The target is a DUF4375 domain-containing protein from unclassified Rudaea.

Target sequence: MAETPQQSQAHAKLEERWSKLGFEALSHPEQEAIALFWLEGEVMNGGLHQFFANSCGDLSSLVLSGLARLGAKQTLAQFESAISKLGAGLYLHDRQVRLAHLERLPPDAFDAETVALQAYPEPSFRLALADLAIYYSASHD

Starting binder: MPNREYAFRRRLRLAERMLEYLVEEAEEEGVSLEEVLEEFMEKNKGKYPDSFYYMLLYLYEEYERERR

The predicted pose of the binder on its target:
């Protein structure tokens, strides 16, 4: 799947802004785009368990808002299902607490959601999801 | 192509571009790349997965080796 020139420009602008300014200085849509980029990579590499165990699991609220902004209803439903198993609020923002909770869950607690996310969206849709989020973040002026 | 390989390549490409920006910043500010990289990592602590951190460190080490 090839990026459009407009997508490529948005990617470069976000990456440059992130390197220069740092995550906390980015706009909300830019932060959402980064969170979705990490979600996709972690899920495809090691599933939702890997995503939640990693530091980027702290970005789960941005994943929720980003998926809602994009209207990605099926992906959002799977992520919400996983979040309900993890627990809302405290676990989304504190990795130490989240890791302790993850240790109490069955090792396959998120397998159903992970399989669904890995089979969906299509390769082109998954690319479009992350790239579209980046595109929206660049167009937010 | 397997989704994992594609996702990995996208993450690697991101790390490559980030290093390029950090190199430019180090040159512009007249400081070491190590200092800029450390500042970037602290500024963004908790906002990237461990594999991105290790990719960036690997690329940094390769960059320094090639420069010598």

All structures and effects described here come from computational predictions of the binding interface, not from measurements.

## Variant 1: F40E+K47Q

In the F40E+K47Q variant, the binder's predicted hold on the target is much weaker. Binder F40 normally rests against target S19, while K47 touches target F23, forms a salt bridge with E24 and makes a backbone hydrogen bond to W38. The variant cannot be placed reliably, and either mutation could be responsible.

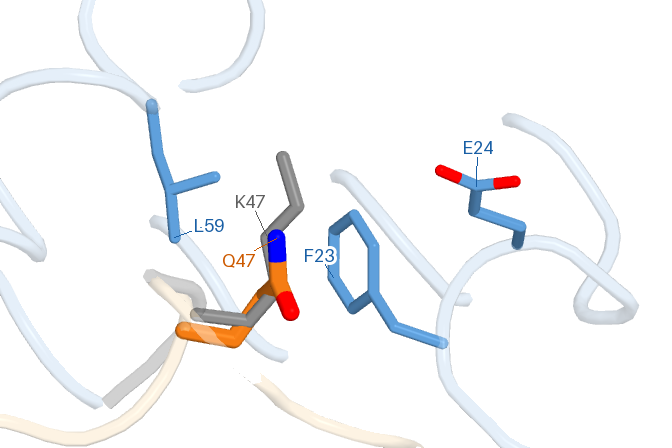
K47Q near target F23, E24 and L59, with the old side chain gray, the new one orange and target residues blue. Throughout, dashed lines are the polar contacts of just the one model drawn; the discussion ignores those that don't recur across predictions.

## Variant 2: R11G+K47H

R11G+K47H leaves a far weaker predicted binder. In the first helix, R11 lies against target W38 and pairs with E42; glycine keeps neither contact. Binder H47 retains lysine's partners, but the salt bridge to target E24 becomes a hydrogen bond. Both losses plausibly contribute.

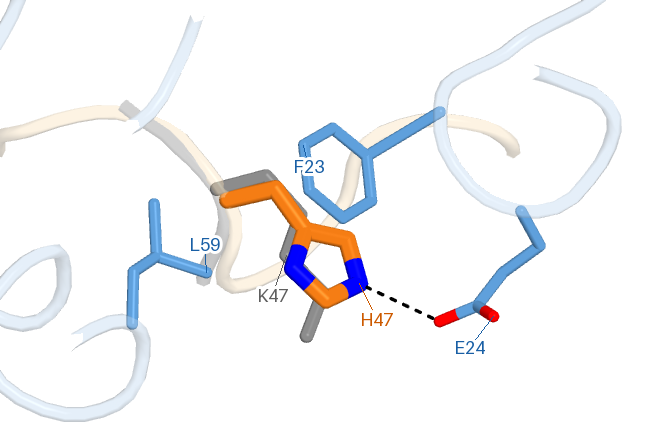
K47H beside target F23, E24 and L59.

## Variant 3: K43F

K43F is probably much looser than the parent sequence, by prediction. In the second helix, K43 only grazes target K20, L21 and G22, and phenylalanine just brushes G22. Such faint contacts do not explain so large a drop.

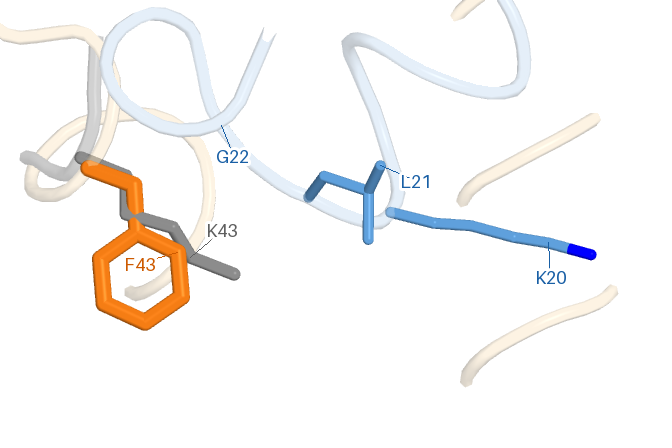
K43F near target K20, L21 and G22.

## Variant 4: Y48W+P49L

Under Y48W+P49L, predicted affinity goes down sharply. Binder loop residue 48 keeps target W38 and adds F23, I34, S55 and L59. Binder residue 49 trades target E42 and C56 for W18, and K47 loses target F23. Added bulk and the loss of a rigid proline may disturb how the loop sits.

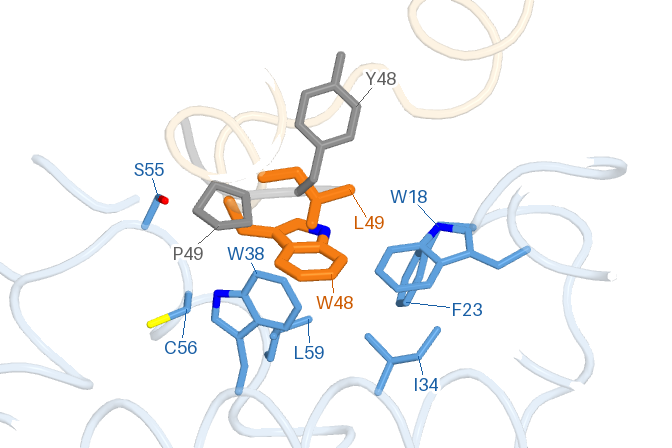
Y48W+P49L among target W18, F23, W38, S55 and C56, with the old binder superimposed on the new pose.

## Variant 5: R4F

The predicted affinity of R4F, set against the parent sequence, comes out behind. Both side chains, near the binder's N-terminus, touch target N45. The contacts offer no explanation, though a polar amide may be a poor partner for phenylalanine.

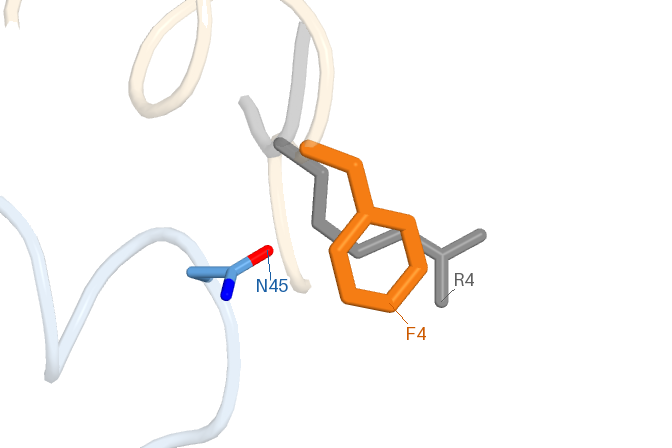
R4F beside target N45, with the old binder superimposed on the new pose.

## Variant 6: L14I+K43Q

The binder is altered by L14I+K43Q, and its predicted grip loosens. In the first helix, L14 meets target E15, W18, F37 and W38. Isoleucine, which branches closer to the backbone, misses both tryptophans. Binder residue 43 stays peripheral, but its mutation may also contribute.

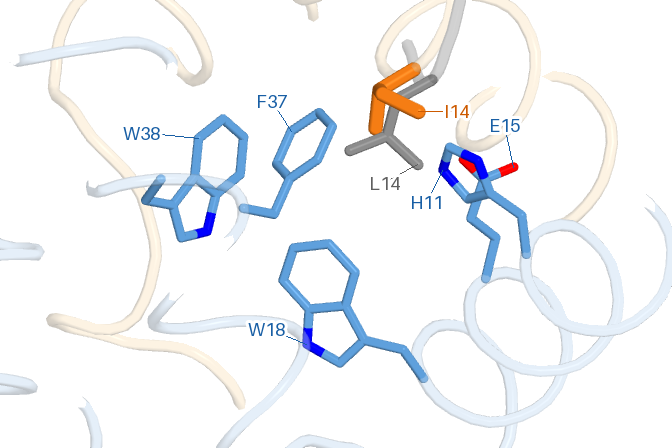
L14I among target E15, W18, F37 and W38.

## Variant 7: K47R+L57E

In the K47R+L57E variant, the modelled hold on the target is much weaker. No dependable pose emerges, so the fate of binder residue 47's contacts is unknown. L57 has no stable target partner, and a charge there might instead unsettle the binder's third helix.

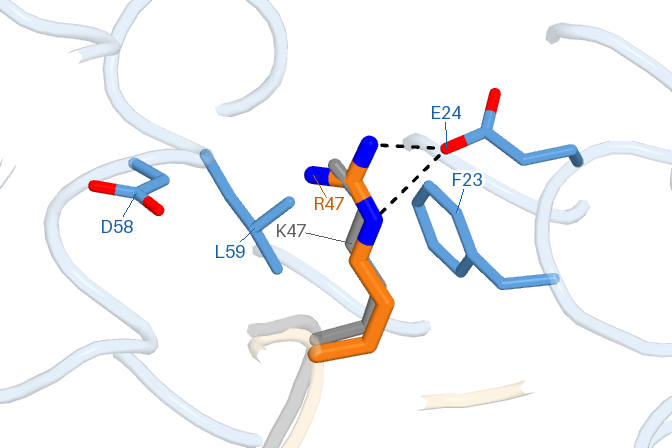
K47R near target F23, E24, D58 and L59.

## Variant 8: R11Y+Y48M

R11Y+Y48M makes for a stronger predicted binder. Binder Y11 gives up arginine's salt bridge but lies across target F37, W38 and G41, hydrogen bonding to both the side chain and backbone of E42. A ring with a polar tip seems well suited to this aromatic patch and its acidic edge. Binder M48 keeps tyrosine's contact with target W38, while M18 loses target E15 and S19. Neither mutation can be credited alone, and both enter the parent sequence.

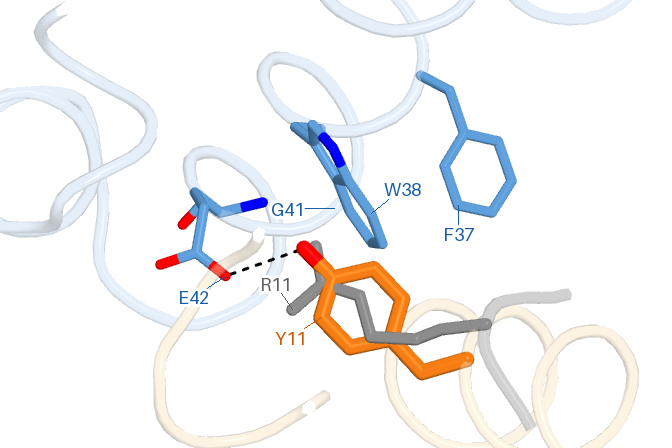
R11Y against target F37, W38, G41 and E42.

## Variant 9: R17K+F52L

The prediction flags R17K+F52L as probably far looser than the parent sequence. Binder R17 forms a salt bridge with target E15, which the shorter lysine scarcely reaches. In the third helix, L52 still touches target W38, but without phenylalanine's flat ring. A new salt bridge from binder E24 to target K20 apparently cannot compensate.

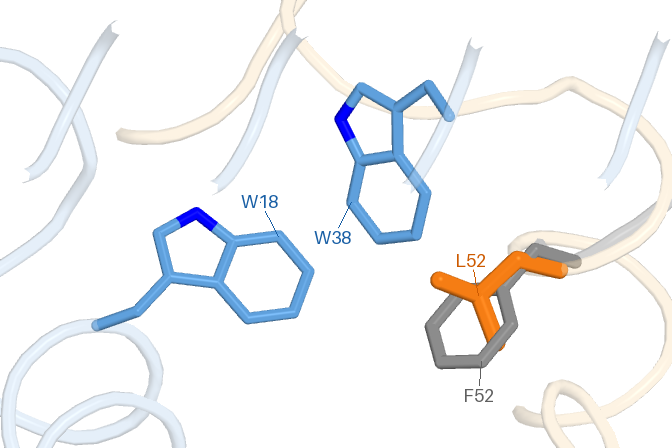
F52L beside target W18 and W38.

## Variant 10: Y11W

Under Y11W, predicted affinity holds about steady. Tryptophan covers target F37, W38, G41 and E42 without tyrosine's hydrogen bonds, while binder Y6 gains one to target R126. This suggests that aromatic coverage matters more here than the hydroxyl. The parent sequence keeps Y11.

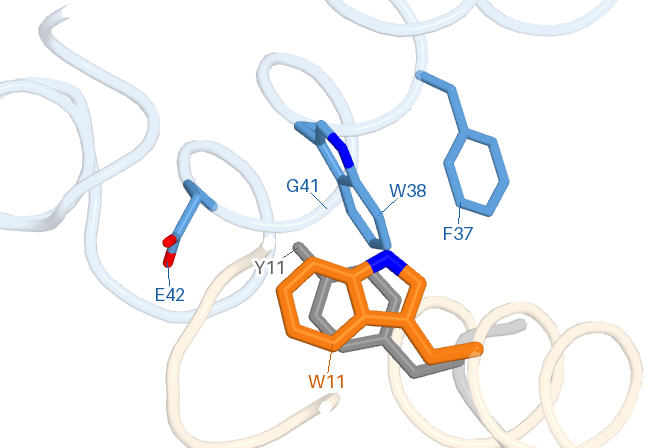
Y11W against target F37, W38, G41 and E42.

## Variant 11: Y21L

The computed affinity of Y21L comes out ahead of the parent sequence. Leucine drops tyrosine's hydrogen bond to the backbone of target A12 but keeps E15, E16 and S19. Binder M18, a helical turn away, regains target E15 and S19, so the smaller side chain may let the helix settle closer. Y21L is carried forward.

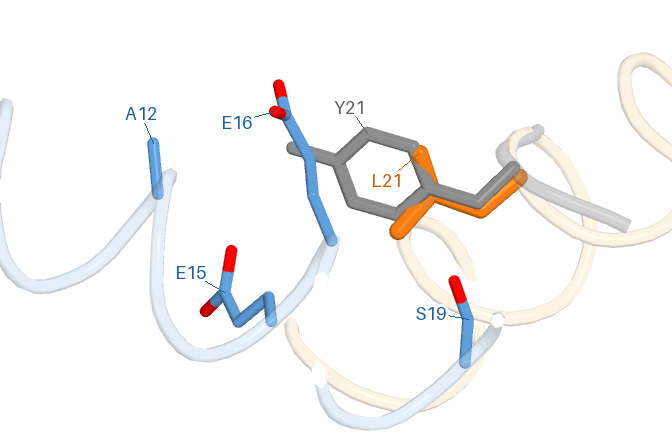
Y21L beside target A12, E15, E16 and S19.

## Variant 12: P49M

P49M alters the binder's loop and loosens its predicted grip. Methionine keeps proline's contacts with target W38, E42 and C56 and adds N54. However, binder D50 loses its backbone hydrogen bond to target N54, and L14 loses target W38. Proline's rigidity may help position the surrounding interface.

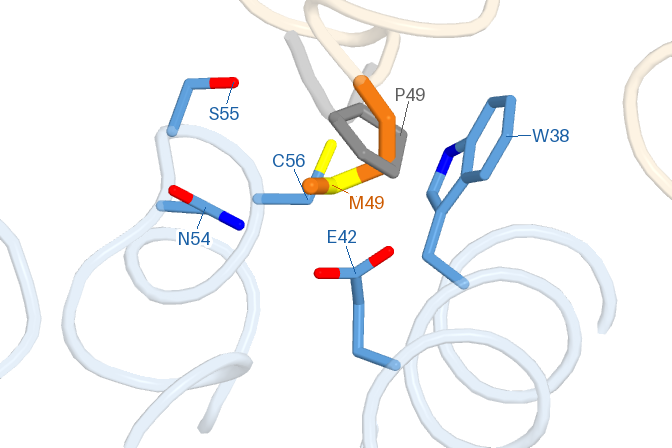
P49M among target W38, E42, N54 and C56.

## Variant 13: R10L+D50E

In the R10L+D50E variant, the binder's predicted hold is stronger. Binder L10 keeps arginine's contact with target F37 and adds E40, while Y6 gains target M44. Binder E50 only skims target N54 and R95, giving up aspartate's backbone hydrogen bond and salt bridge. Better nonpolar packing along the first helix is a plausible but unisolated cause. Both mutations join the parent sequence.

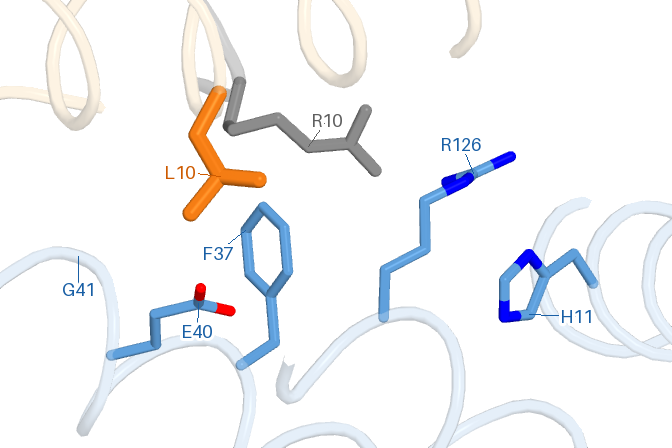
R10L near target F37, E40, G41 and R126.

## Variant 14: K47R+F52L

K47R+F52L leaves a much weaker binder in the model. Binder R47 preserves lysine's contacts and adds target L59, L52 still meets target W38, and L10 loses target E40. These small shifts hardly explain the drop. Each mutation also appears in an earlier steep decline, but never alone.

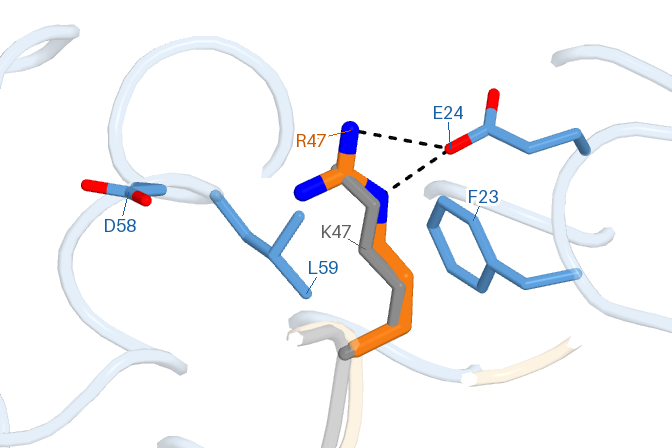
K47R beside target F23, E24, D58 and L59.

## Variant 15: L10F+Y11I

L10F+Y11I is flagged as probably far looser than the parent sequence, with no trustworthy predicted pose. Both binder positions normally face target F37, with Y11 also covering W38 and G41. Moving the ring to position 10 may crowd one spot while leaving the other underfilled.

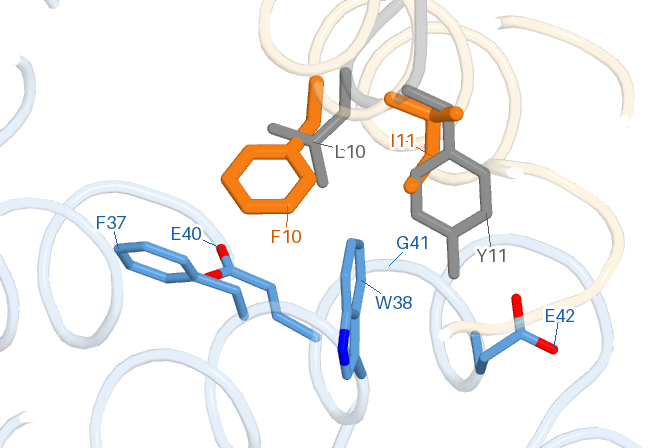
L10F+Y11I near target F37, W38, E40, G41 and E42.

## Variant 16: L14M+E50S

Under L14M+E50S, expected affinity holds roughly steady. Binder M14 loses target W38 but keeps E15, F37 and, unlike isoleucine, W18. Binder S50 restores the backbone hydrogen bond to target N54. The mutations may be individually neutral or may offset each other, and neither is kept.

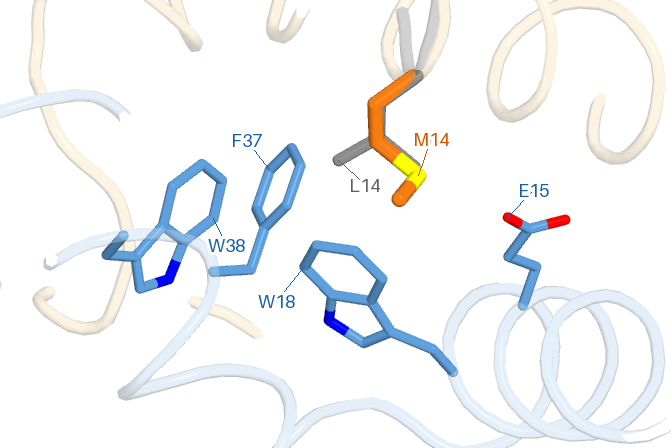
L14M among target E15, W18, F37 and W38.

## The resulting design

The best design combines R10L+R11Y+Y21L+Y48M+D50E. It is predicted to bind far more strongly than the starting binder, with a confidently modelled interface.

Final sequence: MPNREYAFRLYLRLAERMLELLVEEAEEEGVSLEEVLEEFMEKNKGKMPESFYYMLLYLYEEYERERR

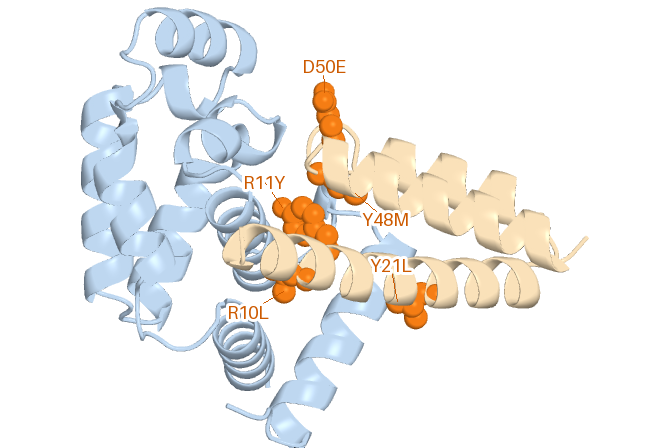
The final complex, with the target pale blue, the binder pale orange and side chains that differ from the start as orange spheres.

## What the predictions favor

The predictions favor nonpolar coverage of target W18, F37 and W38 by the binder's first helix: leucine at 10, tyrosine or tryptophan at 11, and leucine or perhaps methionine at 14. Further along, leucine at 21 suits the surface around target E15, E16 and S19, and R17 supplies salt bridges to E15 and E16.

Binder K47, M48, P49 and F52 gather around target W38, with K47 also pairing with target E24. Proline at 49 is worth keeping. So, probably, are R17, F40, K47 and F52, although these are only ever mutated in pairs. Binder position 50 is more forgiving, and its salt bridge appears dispensable.

The predictions argue against phenylalanine at binder positions 4 and 43 and, less conclusively, against glycine or isoleucine at 11, isoleucine at 14 and tryptophan at 48. Added contacts are no guarantee: bulkier loop residues reach more of the target yet lower the predicted affinity.